# Nanobody substitutions at the helix and strand of a heavy metal-associated domain

The surface this nanobody covers is a helix, a short loop and the following strand of a heavy metal-associated domain protein from Peptostreptococcaceae. All structures and binding outcomes here are computed, with none measured experimentally.

Target sequence: MKRKLSIEGMKCSHCVGNLTDVLTEDIEGVEVLEVNLDGKYAIVDMDDSVDIDKVKALIEDLGFNLIGVE

Starting nanobody: QVQLVESGGGMVQPGGSLRLSCAASGFTIIYQDISWVRRAPGKGPEWVSTIRRNDGGTSYADSVKGRFTISRDNAKNTLYLQMNSLKPEDTALYYCATLKRRRSPEYHHWGQGTQVTVSS

This is the structural model for those sequences.
Amino acid sequence: MKRKLSIEGMKCSHCVGNLTDVLTEDIEGVEVLEVNLDGKYAIVDMDDSVDIDKVKALIEDLGFNLIGVE
Amino acid sequence: QVQLVESGGGMVQPGGSLRLSCAASGFTIIYQDISWVRRAPGKGPEWVSTIRRNDGGTSYADSVKGRFTISRDNAKNTLYLQMNSLKPEDTALYYCATLKRRRSPEYHHWGQGTQVTVSS
Repeated sequence: MKRKLSIEGMKCSHCVGNLTDVLTEDIEGVEVLEVNLDGKYAIVDMDDSVDIDKVKALIEDLGFNLIGVE
Repeated sequence: QVQLVESGGGMVQPGGSLRLSCAASGFTIIYQDISWVRRAPGKGPEWVSTIRRNDGGTSYADSVKGRFTISRDNAKNTLYLQMNSLKPEDTALYYCATLKRRRSPEYHHWGQGTQVTVSS
């Protein structure tokens, strides 16, 4: 299922790399399709079984804040 | 919606060159590890080369090192494989594929493949 993650706190391309690595490697069933630094979002394909609270925790461990999921 | 389409295959004599392309849609290729994988007649899949997400680091199978070069054009969302000094052993159906996770190397999205035939 394709979802848009609205994320605050990403300020540079290094942040994009860290986000992509964490979402790809540290949780099963999430595929990163796009990250838009200026738009403050990422587009992901997310299996139905993925726990969104775990996704939020991973993003917050990086120092960012997940403020919306669409 | 994610789609990978390979092209550029053909028939070539030993010592020749080909350049394969893999056009991606539905995702931006910089955000995924993408590999070339080949399947020779009667054989299982063989990893050829990978370009890593973000930093673009490259790796190659020993059988192709020095002869093949993986690259990408981010503006065209396209992956390439430049194949030089081709040998009959390189004859195979060549696929591009996205790697699901590095610690469990399993491919997620595959293209349909493009045939490379090296014969005199």

On the target, the helical stretch runs from Val16 to Asp26, the loop includes Ile27 and Glu28, and the strand spans Val30 to Val35. Numbering is sequential along each chain and follows no antibody scheme.

## Round 1: F27Y

With F27Y, the binder is predicted to bind about as before. Either ring at this CDR1 position rests against target Leu33, so the hydroxyl appears to add little. Elsewhere, binder Gln32 loses contact with target Glu31 while binder His108 settles against it. The starting design stays.

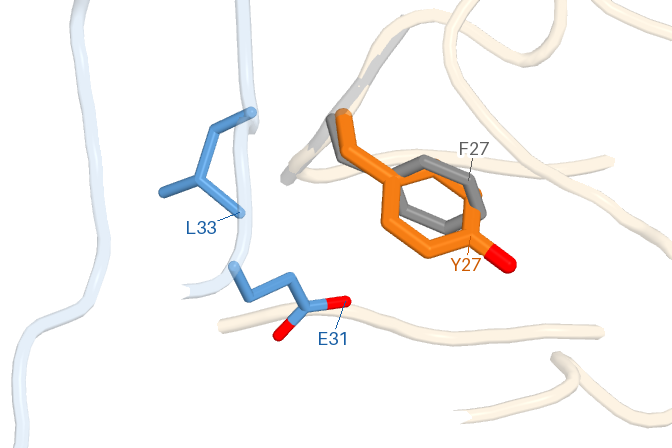
F27Y with target Glu31 and Leu33, showing the old side chain in gray, the new one in orange and target residues in blue. Each close-up shows one of several predicted models, with close polar atoms joined by dashes; some don't hold up in repeat predictions, and the text doesn't count them.

## Round 2: R102N

For R102N, the model expects binding to fall. Arg102 in CDR3 lies against target Glu25 and hydrogen-bonds to it through its own backbone. Asparagine could make that bond too, so lost reach or charge may be the cost, though the variant has no reliable pose to check.

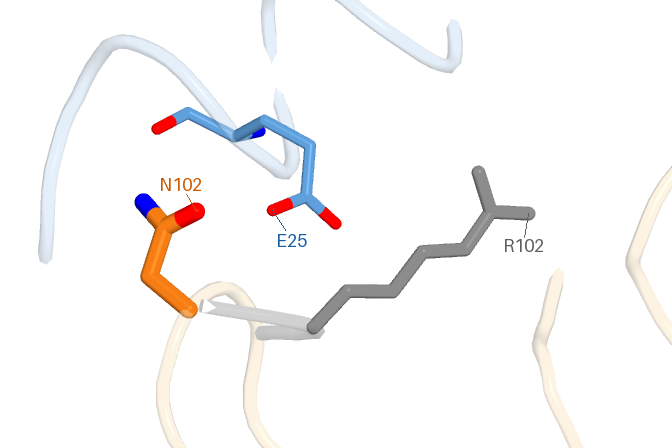
R102N laid onto the earlier design's pose, beside target Glu25.

## Round 3: Q32N

Q32N seems to diminish predicted affinity. Gln32 in CDR1 packs against target Glu31 and hydrogen-bonds to it and to the backbone of target Val32. The variant cannot be placed confidently, but an amide held one carbon closer to the chain probably falls short of those partners.

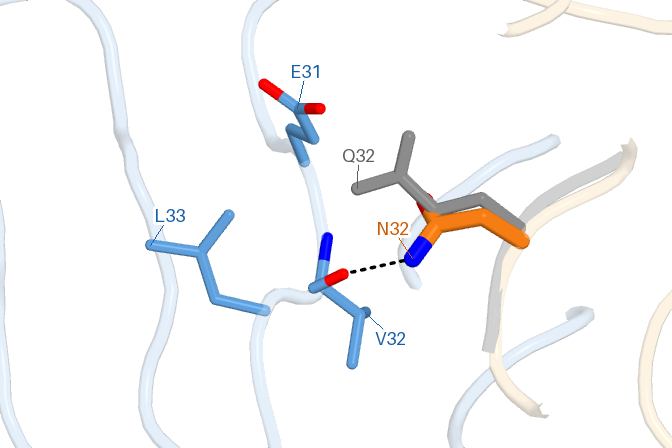
Q32N with target Glu31, Val32 and Leu33.

## Round 4: T28H

Set against the best design so far, T28H is essentially indistinguishable in computed binding. This CDR1 position makes a backbone-to-backbone hydrogen bond with target Leu33, and histidine preserves it, which may explain the tolerance. Binder Tyr31 loses its contact with target Val16, and the substitution is not kept.

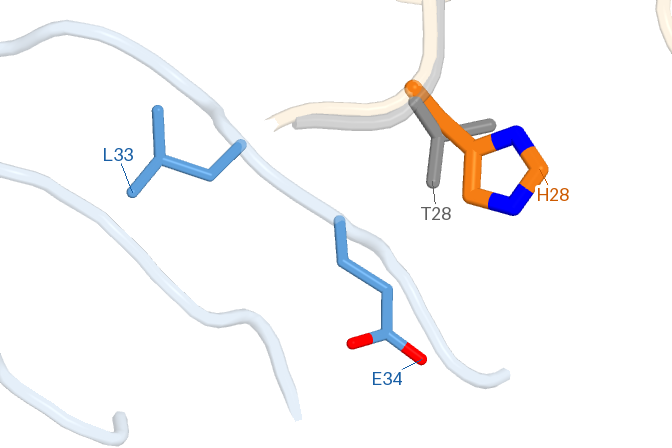
T28H with target Leu33 and Glu34.

## Round 5: R53D

Once R53D is in the sequence, affinity is expected to be far lower. Arg53 in CDR2 lies across Asp21, Thr24 and Glu25 of the target helix, forming salt bridges with the acids. No dependable pose emerges, but aspartate presumably turns that attraction into repulsion.

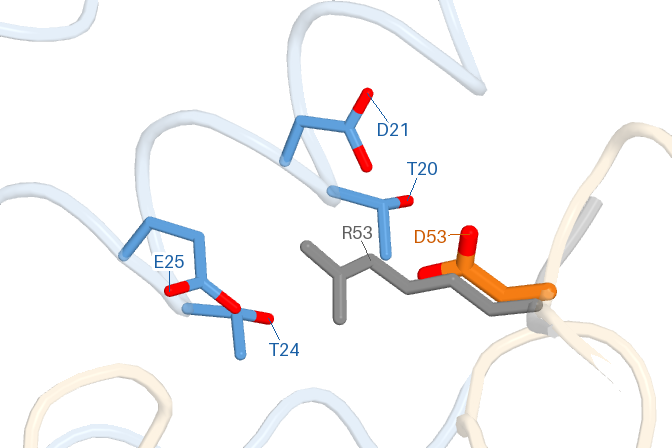
R53D laid onto the earlier design's pose, with target Thr20, Asp21, Thr24 and Glu25.

## Round 6: F27W

The predicted effect of F27W on binding is negative. Binder Phe27 sits against target Leu33, where tyrosine also fits. Tryptophan's double ring may be too bulky there, although the variant's placement is too uncertain to show a clash.

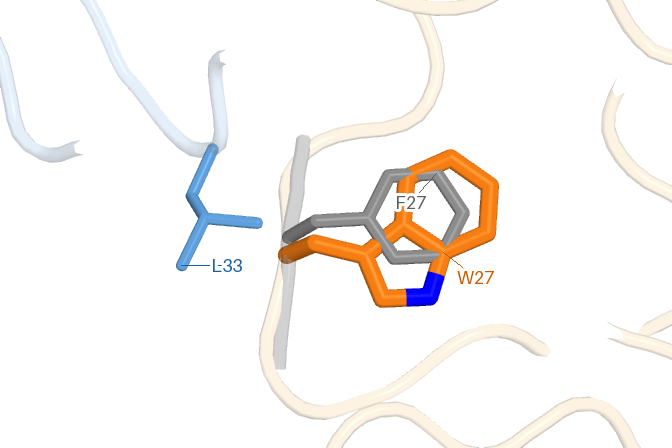
F27W beside target Leu33.

## Round 7: Y31F and R53G

Carrying Y31F and R53G, the binder is predicted to bind far less readily. Tyr31 in CDR1 spans helix and strand, touching target Val16, Thr20, Val32, Glu34 and Val35 and hydrogen-bonding to the Val35 backbone. Phenylalanine lacks the hydroxyl for that bond, and glycine cannot make the salt bridges of binder Arg53. With no trustworthy pose, this round alone cannot divide the cost between them.

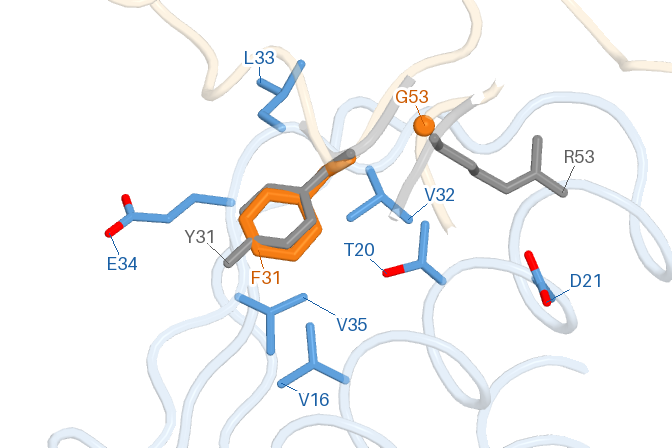
Y31F and R53G with target Val16, Thr20, Asp21 and Val32 through Val35.

## Round 8: T28D and R101E

For T28D with R101E, the model expects binding to fall sharply. Binder Thr28 pairs with the backbone of target Leu33, and Arg101 in CDR3 hydrogen-bonds to the backbone of target Glu25. Both substitutions bring negative charge toward an acidic surface, so repulsion is plausible, but neither is isolated and the new contacts are unresolved.

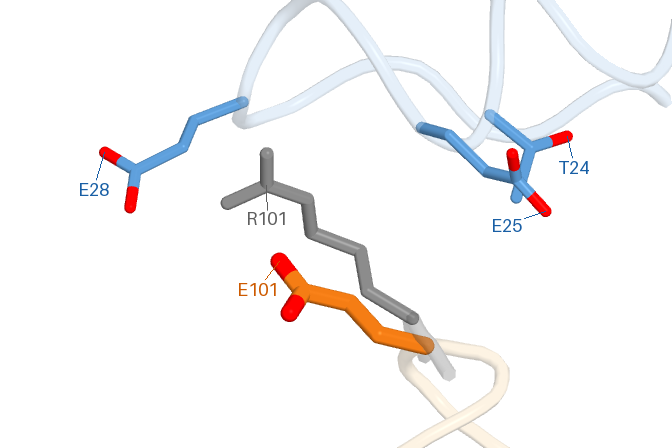
R101E with target Thr24, Glu25 and Glu28.

## Round 9: Y31G and R101H

Together, Y31G and R101H seem to diminish modelled affinity greatly. Glycine removes the binder's ring between helix and strand, while histidine may not reach the backbone of target Glu25 as arginine does. Either could account for the drop, and there is no reliable structure to decide from.

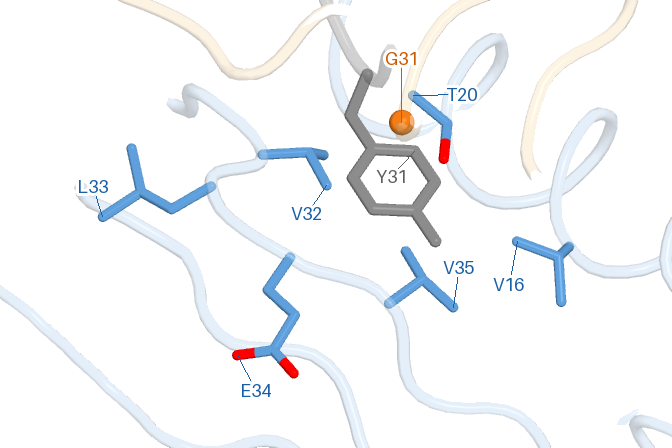
Y31G with target Val16, Thr20 and Val32 through Val35.

## Round 10: R53T

Compared with the best design so far, R53T is far inferior in predicted binding and has no well-defined pose. Threonine is neutral, so repulsion by aspartate is unlikely to be the whole story in round 5. The simpler reading is that target Asp21 and Glu25 favor a long, positive partner.

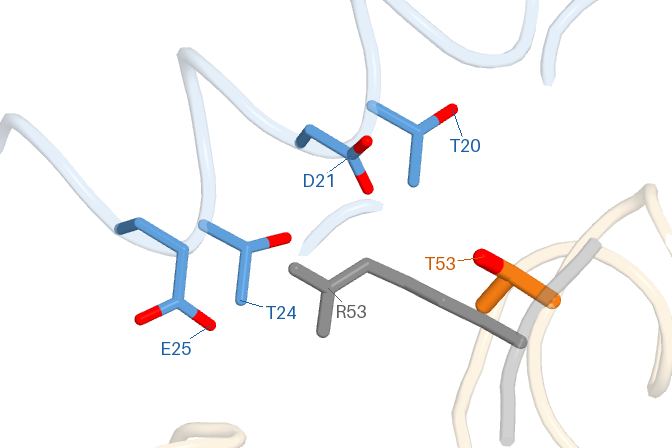
R53T with target Thr20, Asp21, Thr24 and Glu25.

## Round 11: G26Q and H109M

With G26Q and H109M in place, affinity is expected to be lower. Gly26 in CDR1 only grazes target Leu33, while His109 in CDR3 hydrogen-bonds to target Glu31. Methionine cannot replace that bond, and losing glycine may strain CDR1, but the uncertain pose confirms neither idea. The starting design remains the best design so far.

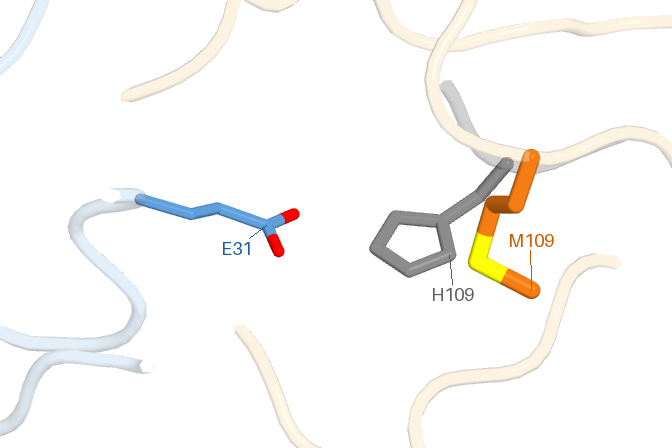
H109M laid onto the earlier design's pose, beside target Glu31.

## Round 12: Y31F

The computed effect of Y31F alone is strongly positive, and it is carried forward. The ring keeps its packing with target Val16, Thr20, Val32, Glu34 and Val35 and gives up the hydrogen bond to the Val35 backbone.

Those contacts do not explain the gain. One possibility is that burying a hydroxyl in this valine-rich patch costs more than its bond repays. The result also points to R53G as the liability in round 7.

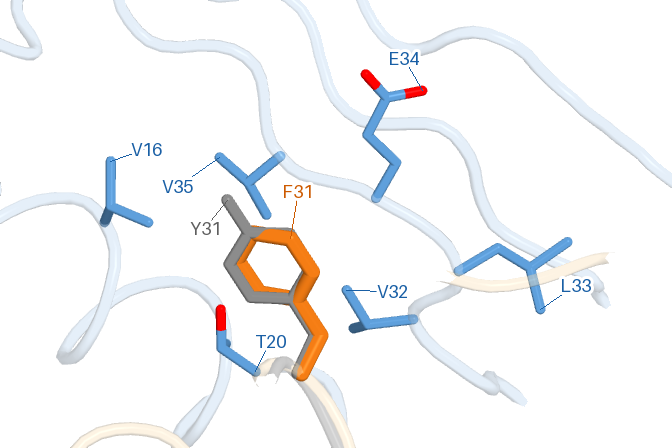
Y31F with target Val16, Thr20 and Val32 through Val35.

## Round 13: H108R

With H108R added, the binder is predicted to bind more readily. His108 in CDR3 hardly reaches target Glu31, whereas arginine packs against it and forms a salt bridge. Extra length and positive charge probably both help, and H108R joins Y31F in the best design so far.

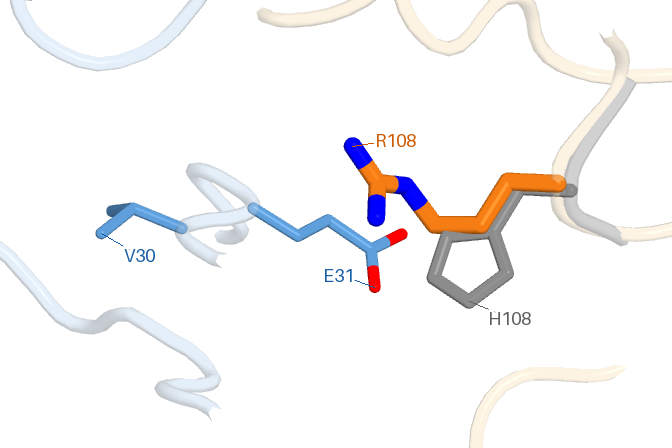
H108R with target Val30 and Glu31.

## Round 14: F31L and R108D

For F31L with R108D, the model expects a steep fall in binding. Leucine offers less surface than binder Phe31 to the patch around target Val16 and Val35, and aspartate puts a like charge where binder Arg108 pairs with target Glu31. Both could hurt, but their shares are unknown and the variant has no dependable pose.

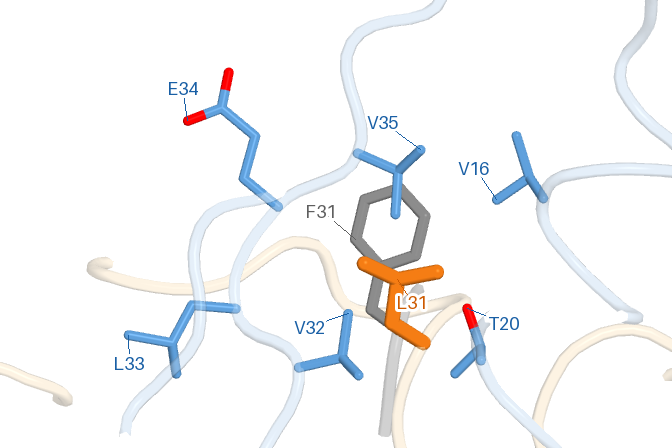
F31L with target Val16, Thr20 and Val32 through Val35.

## Round 15: T28I and R102Y

T28I with R102Y seems to enhance predicted affinity, and both are kept. Binder Ile28 retains the backbone bond to target Leu33 and adds packing against target Glu34. Binder Tyr102 keeps arginine's backbone bond to target Glu25, suggesting that positive charge is dispensable there and that asparagine may have lacked bulk in round 2. The new packing is a plausible source of the gain, but the credit belongs to the pair.

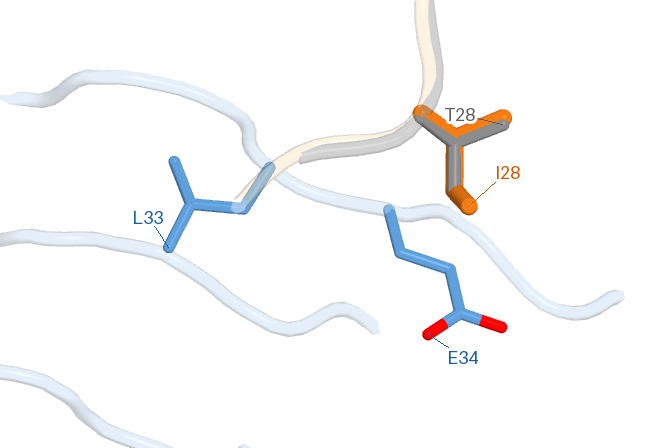
T28I with target Leu33 and Glu34.

## Round 16: I28T and R108K

Against the best design so far, the variant with I28T and R108K is inferior in modelled binding. Binder Thr28 keeps its backbone bond but loses the packing with target Glu34. Binder Lys108 touches target Glu31 and forms a salt bridge, where Arg108 at this stage only packs.

Other CDR3 contacts shift too. Arg101 trades a salt bridge with target Glu28 for contact with target Thr24, and Tyr102 trades its bond to target Glu25 for packing on target Asp26 and Ile27. The decline fits a useful role for binder Ile28 without isolating it.

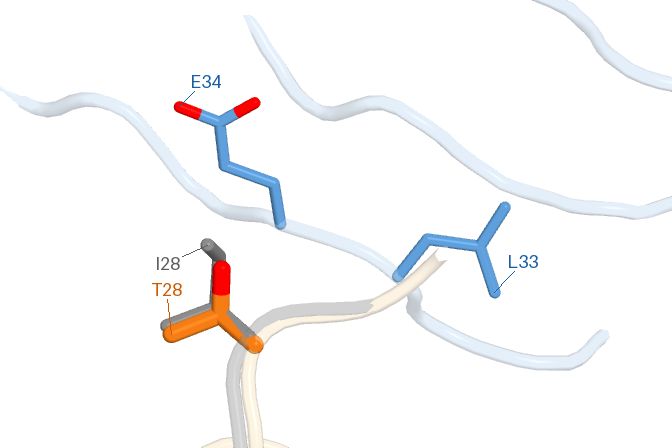
I28T with target Leu33 and Glu34.

## Round 17: Q32H

Once Q32H is introduced, predicted affinity is far lower. Histidine still hydrogen-bonds to target Glu31, but loses glutamine's packing there and its bond to the backbone of target Val32. Together with Q32N, this suggests that the site needs glutamine's reach and geometry as well as its polarity.

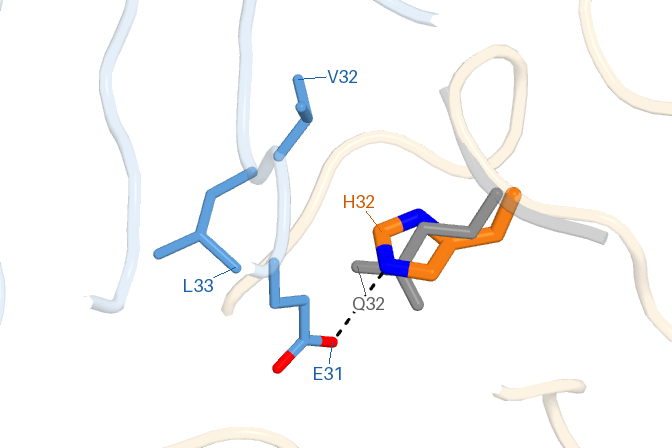
Q32H with target Glu31, Val32 and Leu33.

## The best design and what the target favors

The best design overall comes from round 15 and carries T28I, Y31F, R102Y and H108R. It is predicted to bind far better than the start, with a confidently modelled interface.

Final sequence: QVQLVESGGGMVQPGGSLRLSCAASGFIIIFQDISWVRRAPGKGPEWVSTIRRNDGGTSYADSVKGRFTISRDNAKNTLYLQMNSLKPEDTALYYCATLKRYRSPEYRHWGQGTQVTVSS

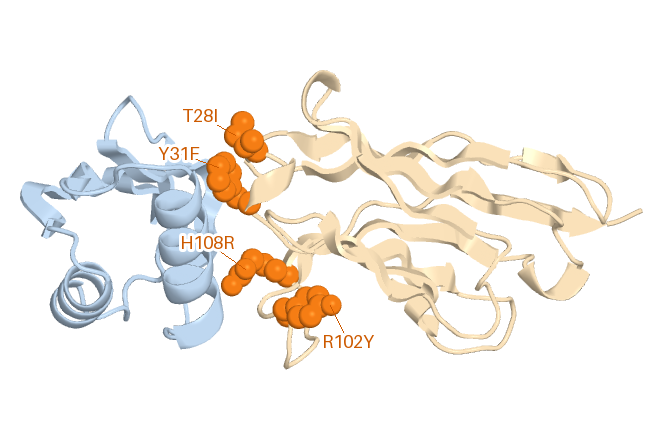
The whole final complex, with the target pale blue, the binder pale orange and side chains that differ from the start as orange spheres.

Along the target's strand, the predictions favor a closely fitted CDR1. Binder Phe31 fills the patch between helix and strand, Gln32 reaches the strand's backbone, and a single aromatic ring at position 27 covers target Leu33. Binder position 28 pairs backbone to backbone, with isoleucine favored alongside Tyr102.

Around the target's acids, they favor long, positive side chains: binder Arg53 for target Asp21 and Glu25, binder Arg101 for target Glu25 and Glu28, and binder Arg108, beside His109, for target Glu31. The evidence for binder positions 101 and 109 comes only from paired substitutions.

The predictions argue against shortening binder Arg53, swapping Gln32 for asparagine or histidine, restoring the hydroxyl at 31, or placing tryptophan at 27 or asparagine at 102. Every variant that adds an acidic side chain to this interface is also predicted to bind far worse.